The target is the pilus assembly protein HicB from Bacteroidota.

Target sequence: MKKLKVTITITKNGAEGYICTCDYPFEHFDLGGAGSTVDEAKKDCFAFYDEMKVEYPEESFPELEVDWVYDFPSFFNHFDFLNVTKTAKYMGMSPSNFRHYAAGSKNMSQKQFMKVKEAFSKMADELKASTLTM

Starting binder sequence: MDEEKKREIFSKIAELLEELEKAENKEEAKELIDEITSDLMELSKMIGDDPDDKQALREIRVEFTKLIGEWQKQ

Predicted structure:
Amino acid sequence: MKKLKVTITITKNGAEGYICTCDYPFEHFDLGGAGSTVDEAKKDCFAFYDEMKVEYPEESFPELEVDWVYDFPSFFNHFDFLNVTKTAKYMGMSPSNFRHYAAGSKNMSQKQFMKVKEAFSKMADELKASTLTM
Amino acid sequence: MDEEKKREIFSKIAELLEELEKAENKEEAKELIDEITSDLMELSKMIGDDPDDKQALREIRVEFTKLIGEWQKQ
């Protein structure tokens, strides 16, 4: 069975929650989810997909191949092993501003956002190219 | 013994969904979405295998995700 490619966007909702929304136009429902963390919202989204198999048993429910998109607070909630302060210092940015961006209490300028995007891309390239030894 | 509490949470979520549909701005909608999410998590812990309760929960979830999607497009 061919996998269905979808984009699911995760955003911080208000002070306490995260929501998923999906770009694919399912016939009878809108795929989504919510939770107090990004990981909980993702689990909720897939649990909802499974429940729709019960609700619409005559329809096809292929395995989903998901392209995940995160707003800035959701990114750090999901990748919670990344230290926000240390990440800011790595990028040459204010740790105080970075903490506010990760909390969703302050918005980055377009220029700051592009700097952050480039820095994460460079970090990922460096990690992938690195060789570990015993 | 907790059937009355379960039904109270179902009723509360139904009322909150009506309020979400009628919300006047994004800030109001965000607060309602967070509250519904919290109540759904509590309700999920109370629901066993009763097929009527599972069906009611699915119907609530269909409406909730639709409203979330509509507000996210605003």

All complexes described here are computed models, so every binding outcome is a prediction and not a measurement.

Round 1 applies Lys30Glu + Gln55Asn + Ile68Val to the starting binder, and the result is predicted to bind worse. On binder helix 2, Glu30 keeps the backbone hydrogen bond to target Asn13 but loses the lysine's packing against target Asn13 and Gly14. On helix 3, the shorter Asn55 gives up a hydrogen bond to target Glu55, and Val68 only grazes target Ile19, where isoleucine packs. Each edit thins the interface, so none can be singled out, and the starting design remains the current lead.

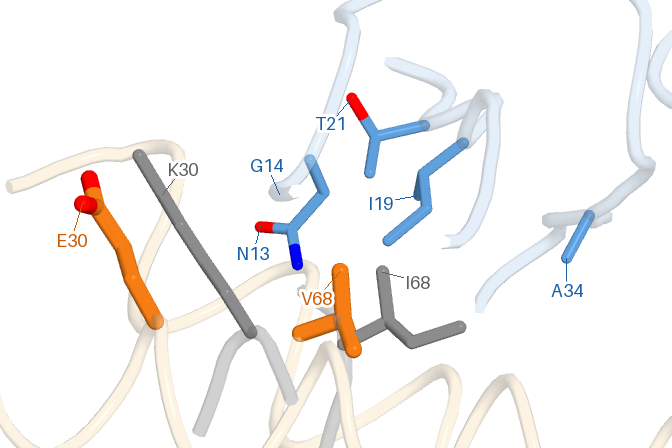
Lys30Glu and Ile68Val near target Asn13, Gly14, Ile19 and Thr21, with old side chains in gray, new ones in orange and target residues in blue. In every panel, a dashed line is a polar contact in that particular model; the description keeps to bonds found in a majority of the models.

Round 2 tries Lys30Leu + Gln72Glu, which is expected to be a far weaker binder. The variant has no reliable placement on the target, so its contacts are unknown. In the current lead, Gln72 on helix 3 hydrogen-bonds to target Thr11 and rests against target Ile19 and Thr21. A negative charge may suit these uncharged strand residues poorly, though the loss of binder Lys30 could matter as much.

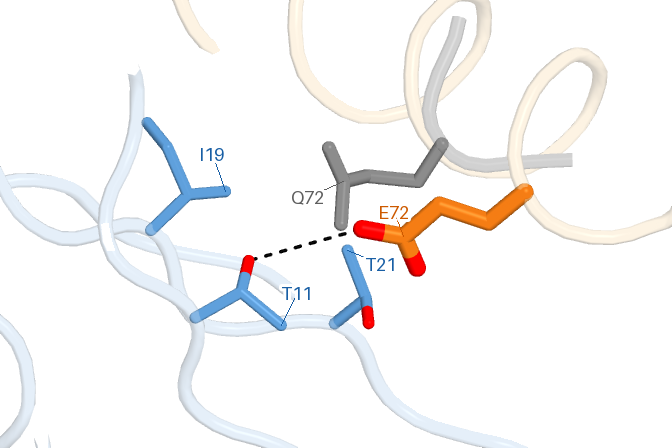
Gln72Glu beside target Thr11, Ile19 and Thr21.

In round 3, Lys30Pro + Ile68Phe is predicted to be very harmful. Again no dependable bound arrangement emerges. Proline may distort binder helix 2, and phenylalanine may be too bulky for the place isoleucine occupies against target Ile19, but both explanations are inferences from general chemistry.

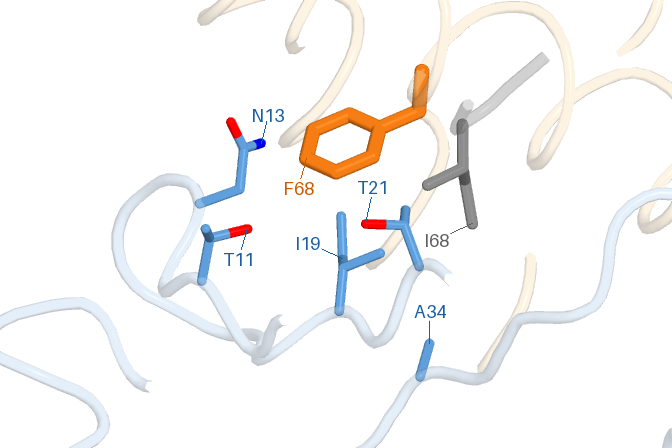
Ile68Phe among target Thr11, Asn13, Ile19, Thr21 and Ala34.

Round 4 makes the single edit Thr65Asn, and the design is predicted to bind better. Both side chains pack from helix 3 against target Gly32 and Phe48, but threonine hydrogen-bonds to the backbone of target Asp30, whereas asparagine bonds to that of Gly32. The longer amide probably fits better against the backbone that this glycine leaves accessible. Asn65 is carried forward in the current lead.

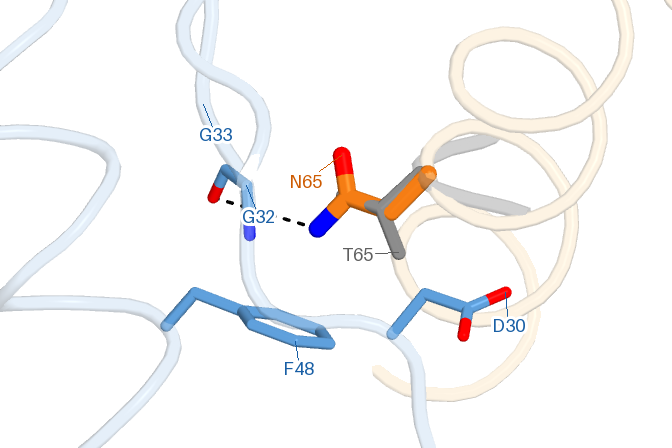
Thr65Asn with target Asp30, Gly32, Gly33 and Phe48.

Round 5 introduces Ile33Met + Glu59Gln + Gly69Ser, a combination predicted to be helpful. Met33 on helix 2 packs against target Asn13 as isoleucine does, and on helix 3 Ser69 gains a contact with target Asp30. Binder position 59 has no lasting contact before or after, although removing its negative charge may suit this acidic site. Binder Lys30 also slips off target Gly14. The credit cannot be divided, and all three edits join the current lead.

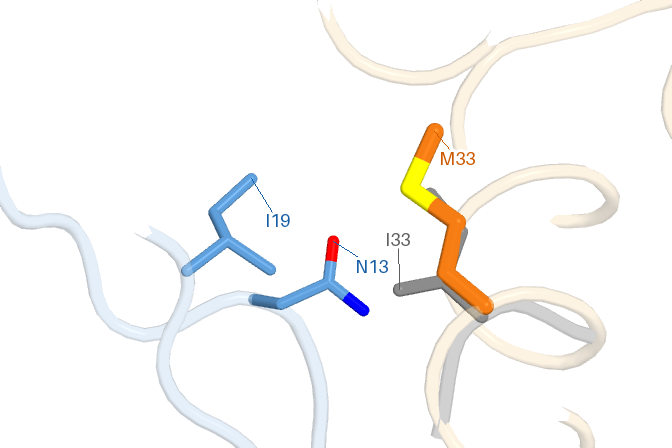
Ile33Met next to target Asn13 and Ile19.

Round 6, Asp34Glu + Val62Ala + Gln72Met, is predicted to bind worse than the current lead. Asp34 on binder helix 2 hydrogen-bonds to target Asn13 and to the loop backbone from Gly14 to Glu16. The longer Glu34 keeps only the bonds to target Ala15 and Glu16. On helix 3, Ala62 loses target Met52, while Met72 retains target Thr21 but neither the Thr11 hydrogen bond nor the Ile19 contact. Any of these losses could contribute.

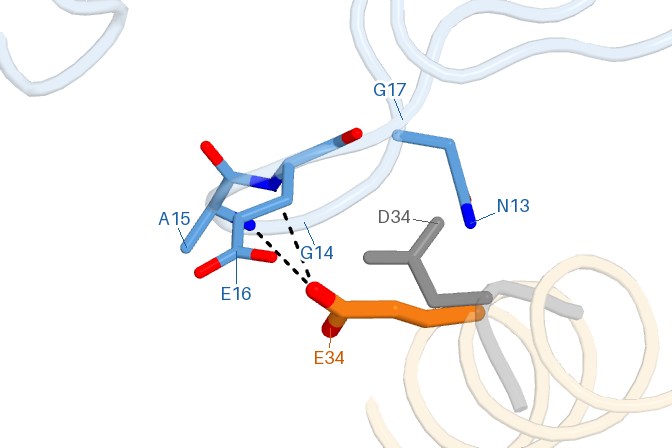
Asp34Glu against the target loop from Asn13 to Gly17.

Round 7 tests Val62Ala alone, and it is expected to give a much weaker binder. Valine spans target Phe48 and Met52, while alanine reaches only Phe48, and binder Gln72 also comes away from target Ile19. The branched side chain appears to fill a hydrophobic patch on the target helix that a methyl group cannot. The contacts do not explain why the same edit costs less within the combination of round 6.

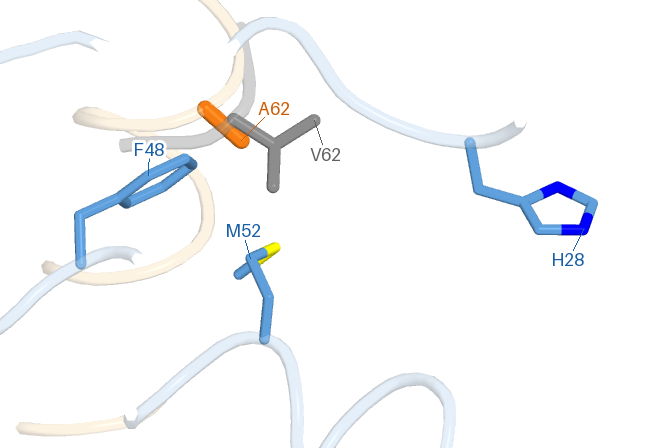
Val62Ala with target His28, Phe48 and Met52.

With Gln55Asn + Arg61Asp + Lys66Asn, round 8 is predicted to bind far worse. No trustworthy complex is obtained. In the current lead, Arg61 on helix 3 forms a salt bridge with target Asp44 and lies against target Phe48, so aspartate would plausibly turn attraction into repulsion. The other edits put at risk the bond from binder Gln55 to target Glu55 and remove a positive charge near target Asp30.

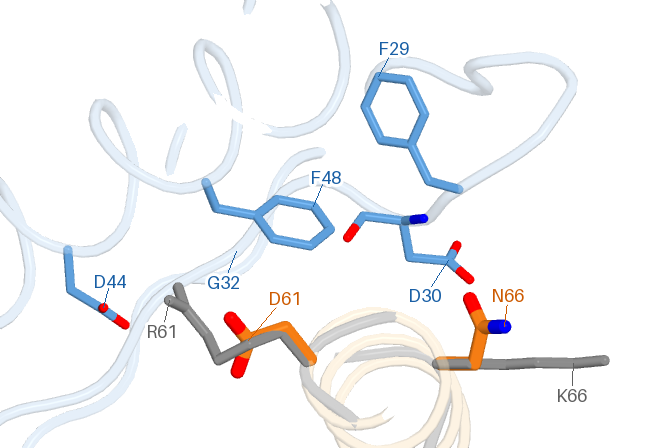
Arg61Asp and Lys66Asn, overlaid on the earlier design's pose, near target Asp30, Asp44 and Phe48.

Round 9 combines Lys30Arg + Lys66Glu + Ile68Asp and is predicted to be very harmful. The model cannot place this variant with confidence, which leaves only the old contacts as a guide. Binder Asp68 would set a charge against hydrophobic target Ile19, and binder Glu66 would bring an acid near target Asp30. Lys30Arg conserves charge, but its own effect is not isolated.

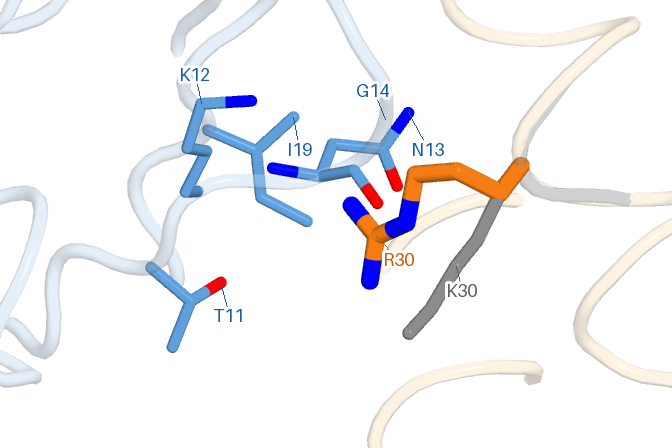
Lys30Arg, overlaid on the earlier design's pose, near target Lys12, Asn13, Gly14 and Ile19.

In round 10, Arg61Tyr + Phe64Ile is expected to make a far weaker binder. Its position on the target is uncertain. Tyrosine might still pack against target Phe48, but it cannot replace the arginine's salt bridge to target Asp44. Binder Phe64 has no stable target contact, so any effect of changing it may come through the binder's own helix packing.

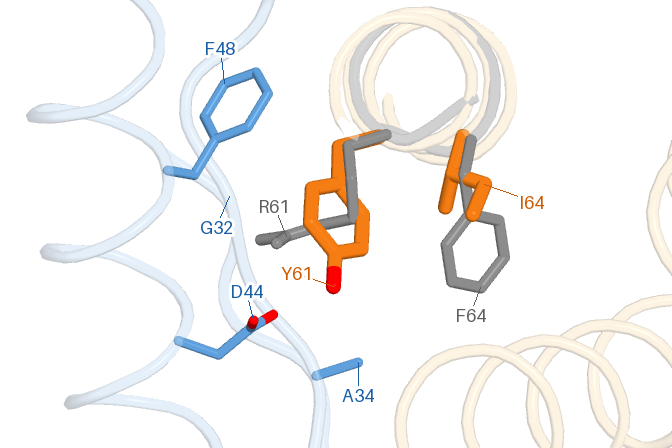
Arg61Tyr and Phe64Ile, overlaid on the earlier design's pose, with target Gly32, Ala34, Asp44 and Phe48.

Round 11 brings Asp34Ala + Arg58Gln, and the variant is predicted to bind worse. Alanine at binder position 34 touches target Asn13 but makes none of the aspartate's hydrogen bonds to that loop. Arg58 on helix 3 forms salt bridges with target Glu51 and Glu55 and packs against Val54, whereas Gln58 only rests on target Met52. New contacts elsewhere, including a salt bridge from binder Arg61 to target Glu51, apparently fail to compensate.

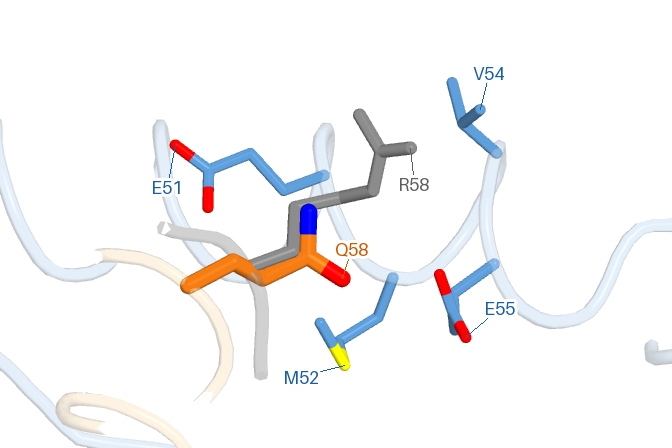
Arg58Gln facing target Glu51, Met52, Val54 and Glu55.

Round 12 tries Asp34Glu + Leu57Phe + Gln72Met, which is predicted to be harmful. Of the hydrogen bonds to the target loop, binder Glu34 keeps only that to Ala15, and binder Met33 loses target Asn13. Met72 packs against target Thr11 and Thr21 without hydrogen bonding, and position 57 on helix 3 makes no sustained target contact in either form. The looser hold on the loop is a plausible cause, despite a new bond from binder Ser69 to target Asp30.

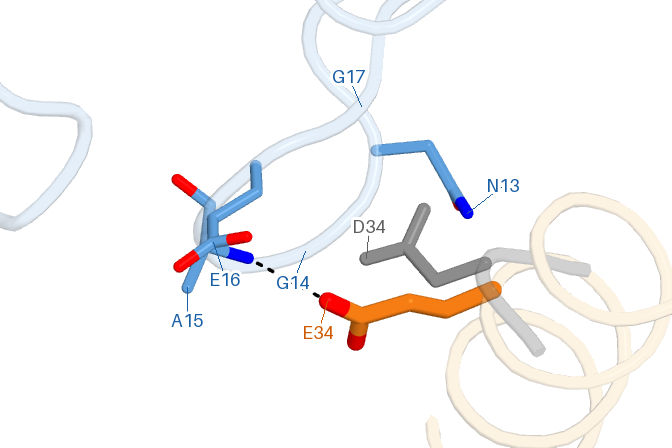
Asp34Glu beside target Asn13, Gly14, Ala15, Glu16 and Gly17.

Round 13 makes Met41Phe + Asp53Leu, and the design is expected to be a stronger binder. Met41 on helix 2 only brushes target Ser36 and Glu40, while Phe41 packs against target Ala34, Gly35 and Asp44. A flat ring probably suits the strand surface left open by such small residues as alanine and glycine. Binder Val62 also gains target Phe29, though binder Asp34 loses its bond to the target Glu16 backbone. Leu53 on helix 3 makes no regular target contact but could act through the fold, so the gain belongs to the pair. Both edits enter the current lead.

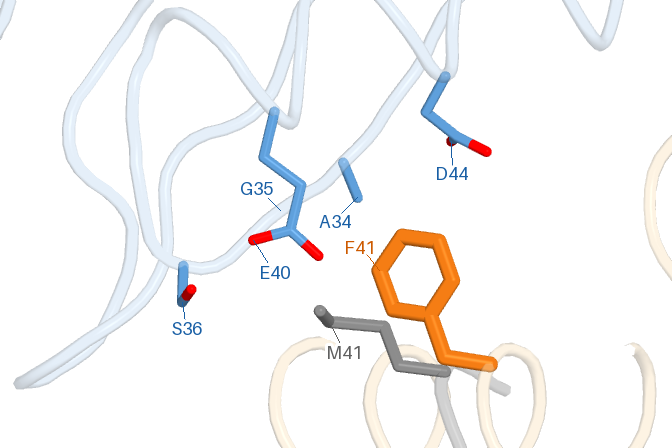
Met41Phe with target Ala34, Gly35, Ser36, Glu40 and Asp44.

Round 14, Arg61Gly alone, is predicted to bind far worse. The variant finds no convincing place on the target. Glycine removes both the salt bridge to target Asp44 and the packing against target Phe48, and it may also loosen binder helix 3. This single edit suggests that losing Arg61 could be enough to explain rounds 8 and 10.

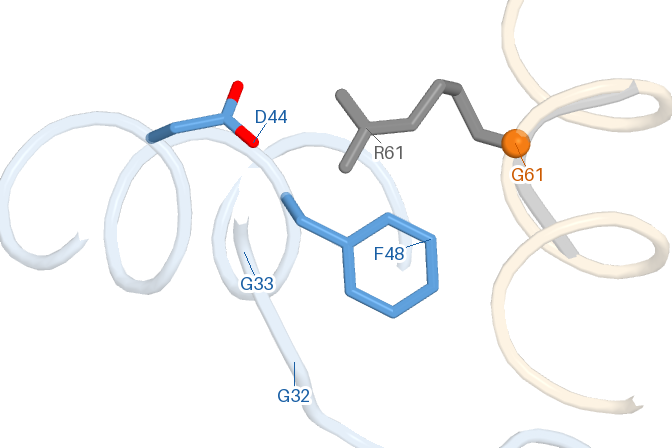
Arg61Gly, overlaid on the earlier design's pose, near target Gly32, Gly33, Asp44 and Phe48.

In round 15, Asp34Glu + Phe64Leu + Ile68Met is predicted to be very harmful. Binder Glu34 trades the hydrogen bond to target Asn13 for loop packing and a bond to the target Ala15 backbone, while binder Lys30 and Met33 both lose Asn13. Binder Met68 and Met33 gain packing against target Ile19, and Leu64, like phenylalanine, has no stable target contact. The weakened grip on Asn13 may be responsible, as may altered packing within the binder.

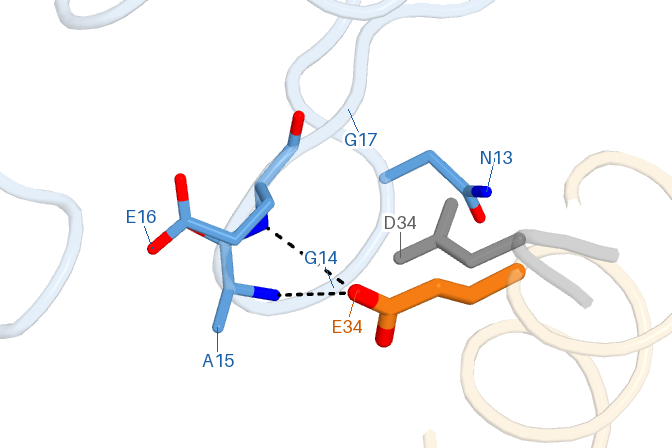
Asp34Glu alongside target loop residues Asn13 through Gly17.

Round 16 pairs Val62Ala + Gln72Met and is expected to yield a much weaker binder. Ala62 keeps target Phe48 but loses Phe29 and Met52, and Met72 packs against target Thr11 and Thr21 without the glutamine's hydrogen bond. Binder Phe41 also loses target Asp44, and binder Asn65 loses a bond that the current lead makes to the target Asp30 backbone. Round 7 points to Val62Ala as the likelier cause.

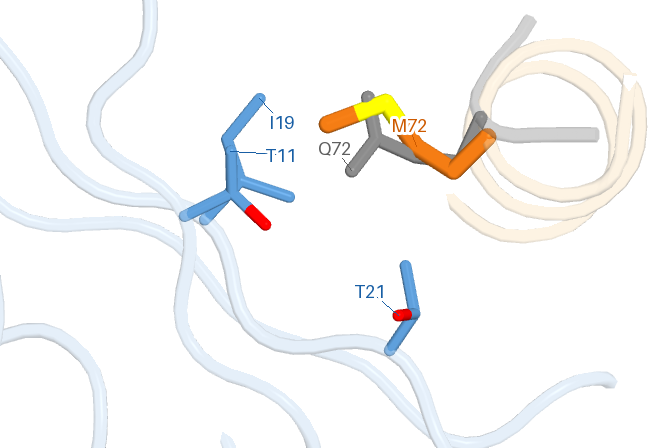
Gln72Met near target Thr11, Ile19 and Thr21.

Round 17 tests Gln72Met alone, and it is predicted to be harmless, with binding about unchanged. Methionine keeps the contact with target Thr21 while giving up the Thr11 hydrogen bond and the Ile19 packing. Those contacts therefore seem dispensable, which supports Val62Ala as the main liability in round 16. With no predicted gain, the current lead keeps Gln72.

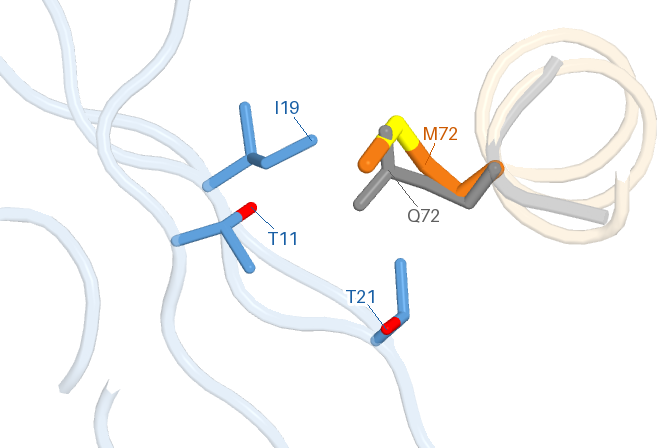
Gln72Met with target Thr11, Ile19 and Thr21.

The best design overall comes from round 13. It carries Ile33Met + Met41Phe + Asp53Leu + Glu59Gln + Thr65Asn + Gly69Ser and is predicted to bind far better than the start. Its interface is modeled with confidence and includes a hydrogen bond from binder Gln59 to target Glu55.

Final binder sequence: MDEEKKREIFSKIAELLEELEKAENKEEAKELMDEITSDLFELSKMIGDDPDLKQALRQIRVEFNKLISEWQKQ

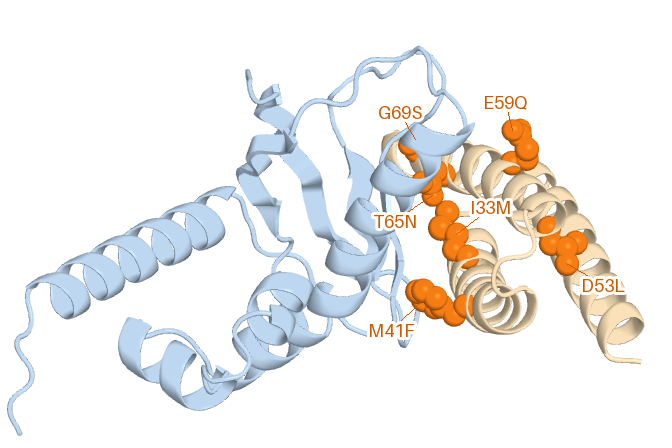
The whole final complex, with the target in pale blue, the binder in pale orange and the side chains that differ from the start as orange spheres.

The predictions favor a binder whose helix 3 meets both the hydrophobic patch around target Phe48 and the acids beside it. Single edits give the clearest support to three binder residues: Arg61 for target Asp44 and Phe48, a hydrophobic Val62 for target Phe29, Phe48 and Met52, and the amide of Asn65 for the target backbone at Asp30 and Gly32. Combined edits suggest keeping Arg58 opposite target Glu51 and Glu55, an aromatic ring at position 41 over target Ala34 and Gly35, and the short Asp34, with Lys30 and Met33, against target Asn13. Binder Gln59 and Ser69 add contacts whose separate value is untested, and position 72 tolerates methionine as well as glutamine.

The predictions argue most strongly against removing binder Arg61 or shrinking Val62. With less certainty, since these edits never appear alone, they also disfavor lengthening or truncating Asp34, placing proline in helix 2, and adding acidic side chains near target Asp30 or Ile19.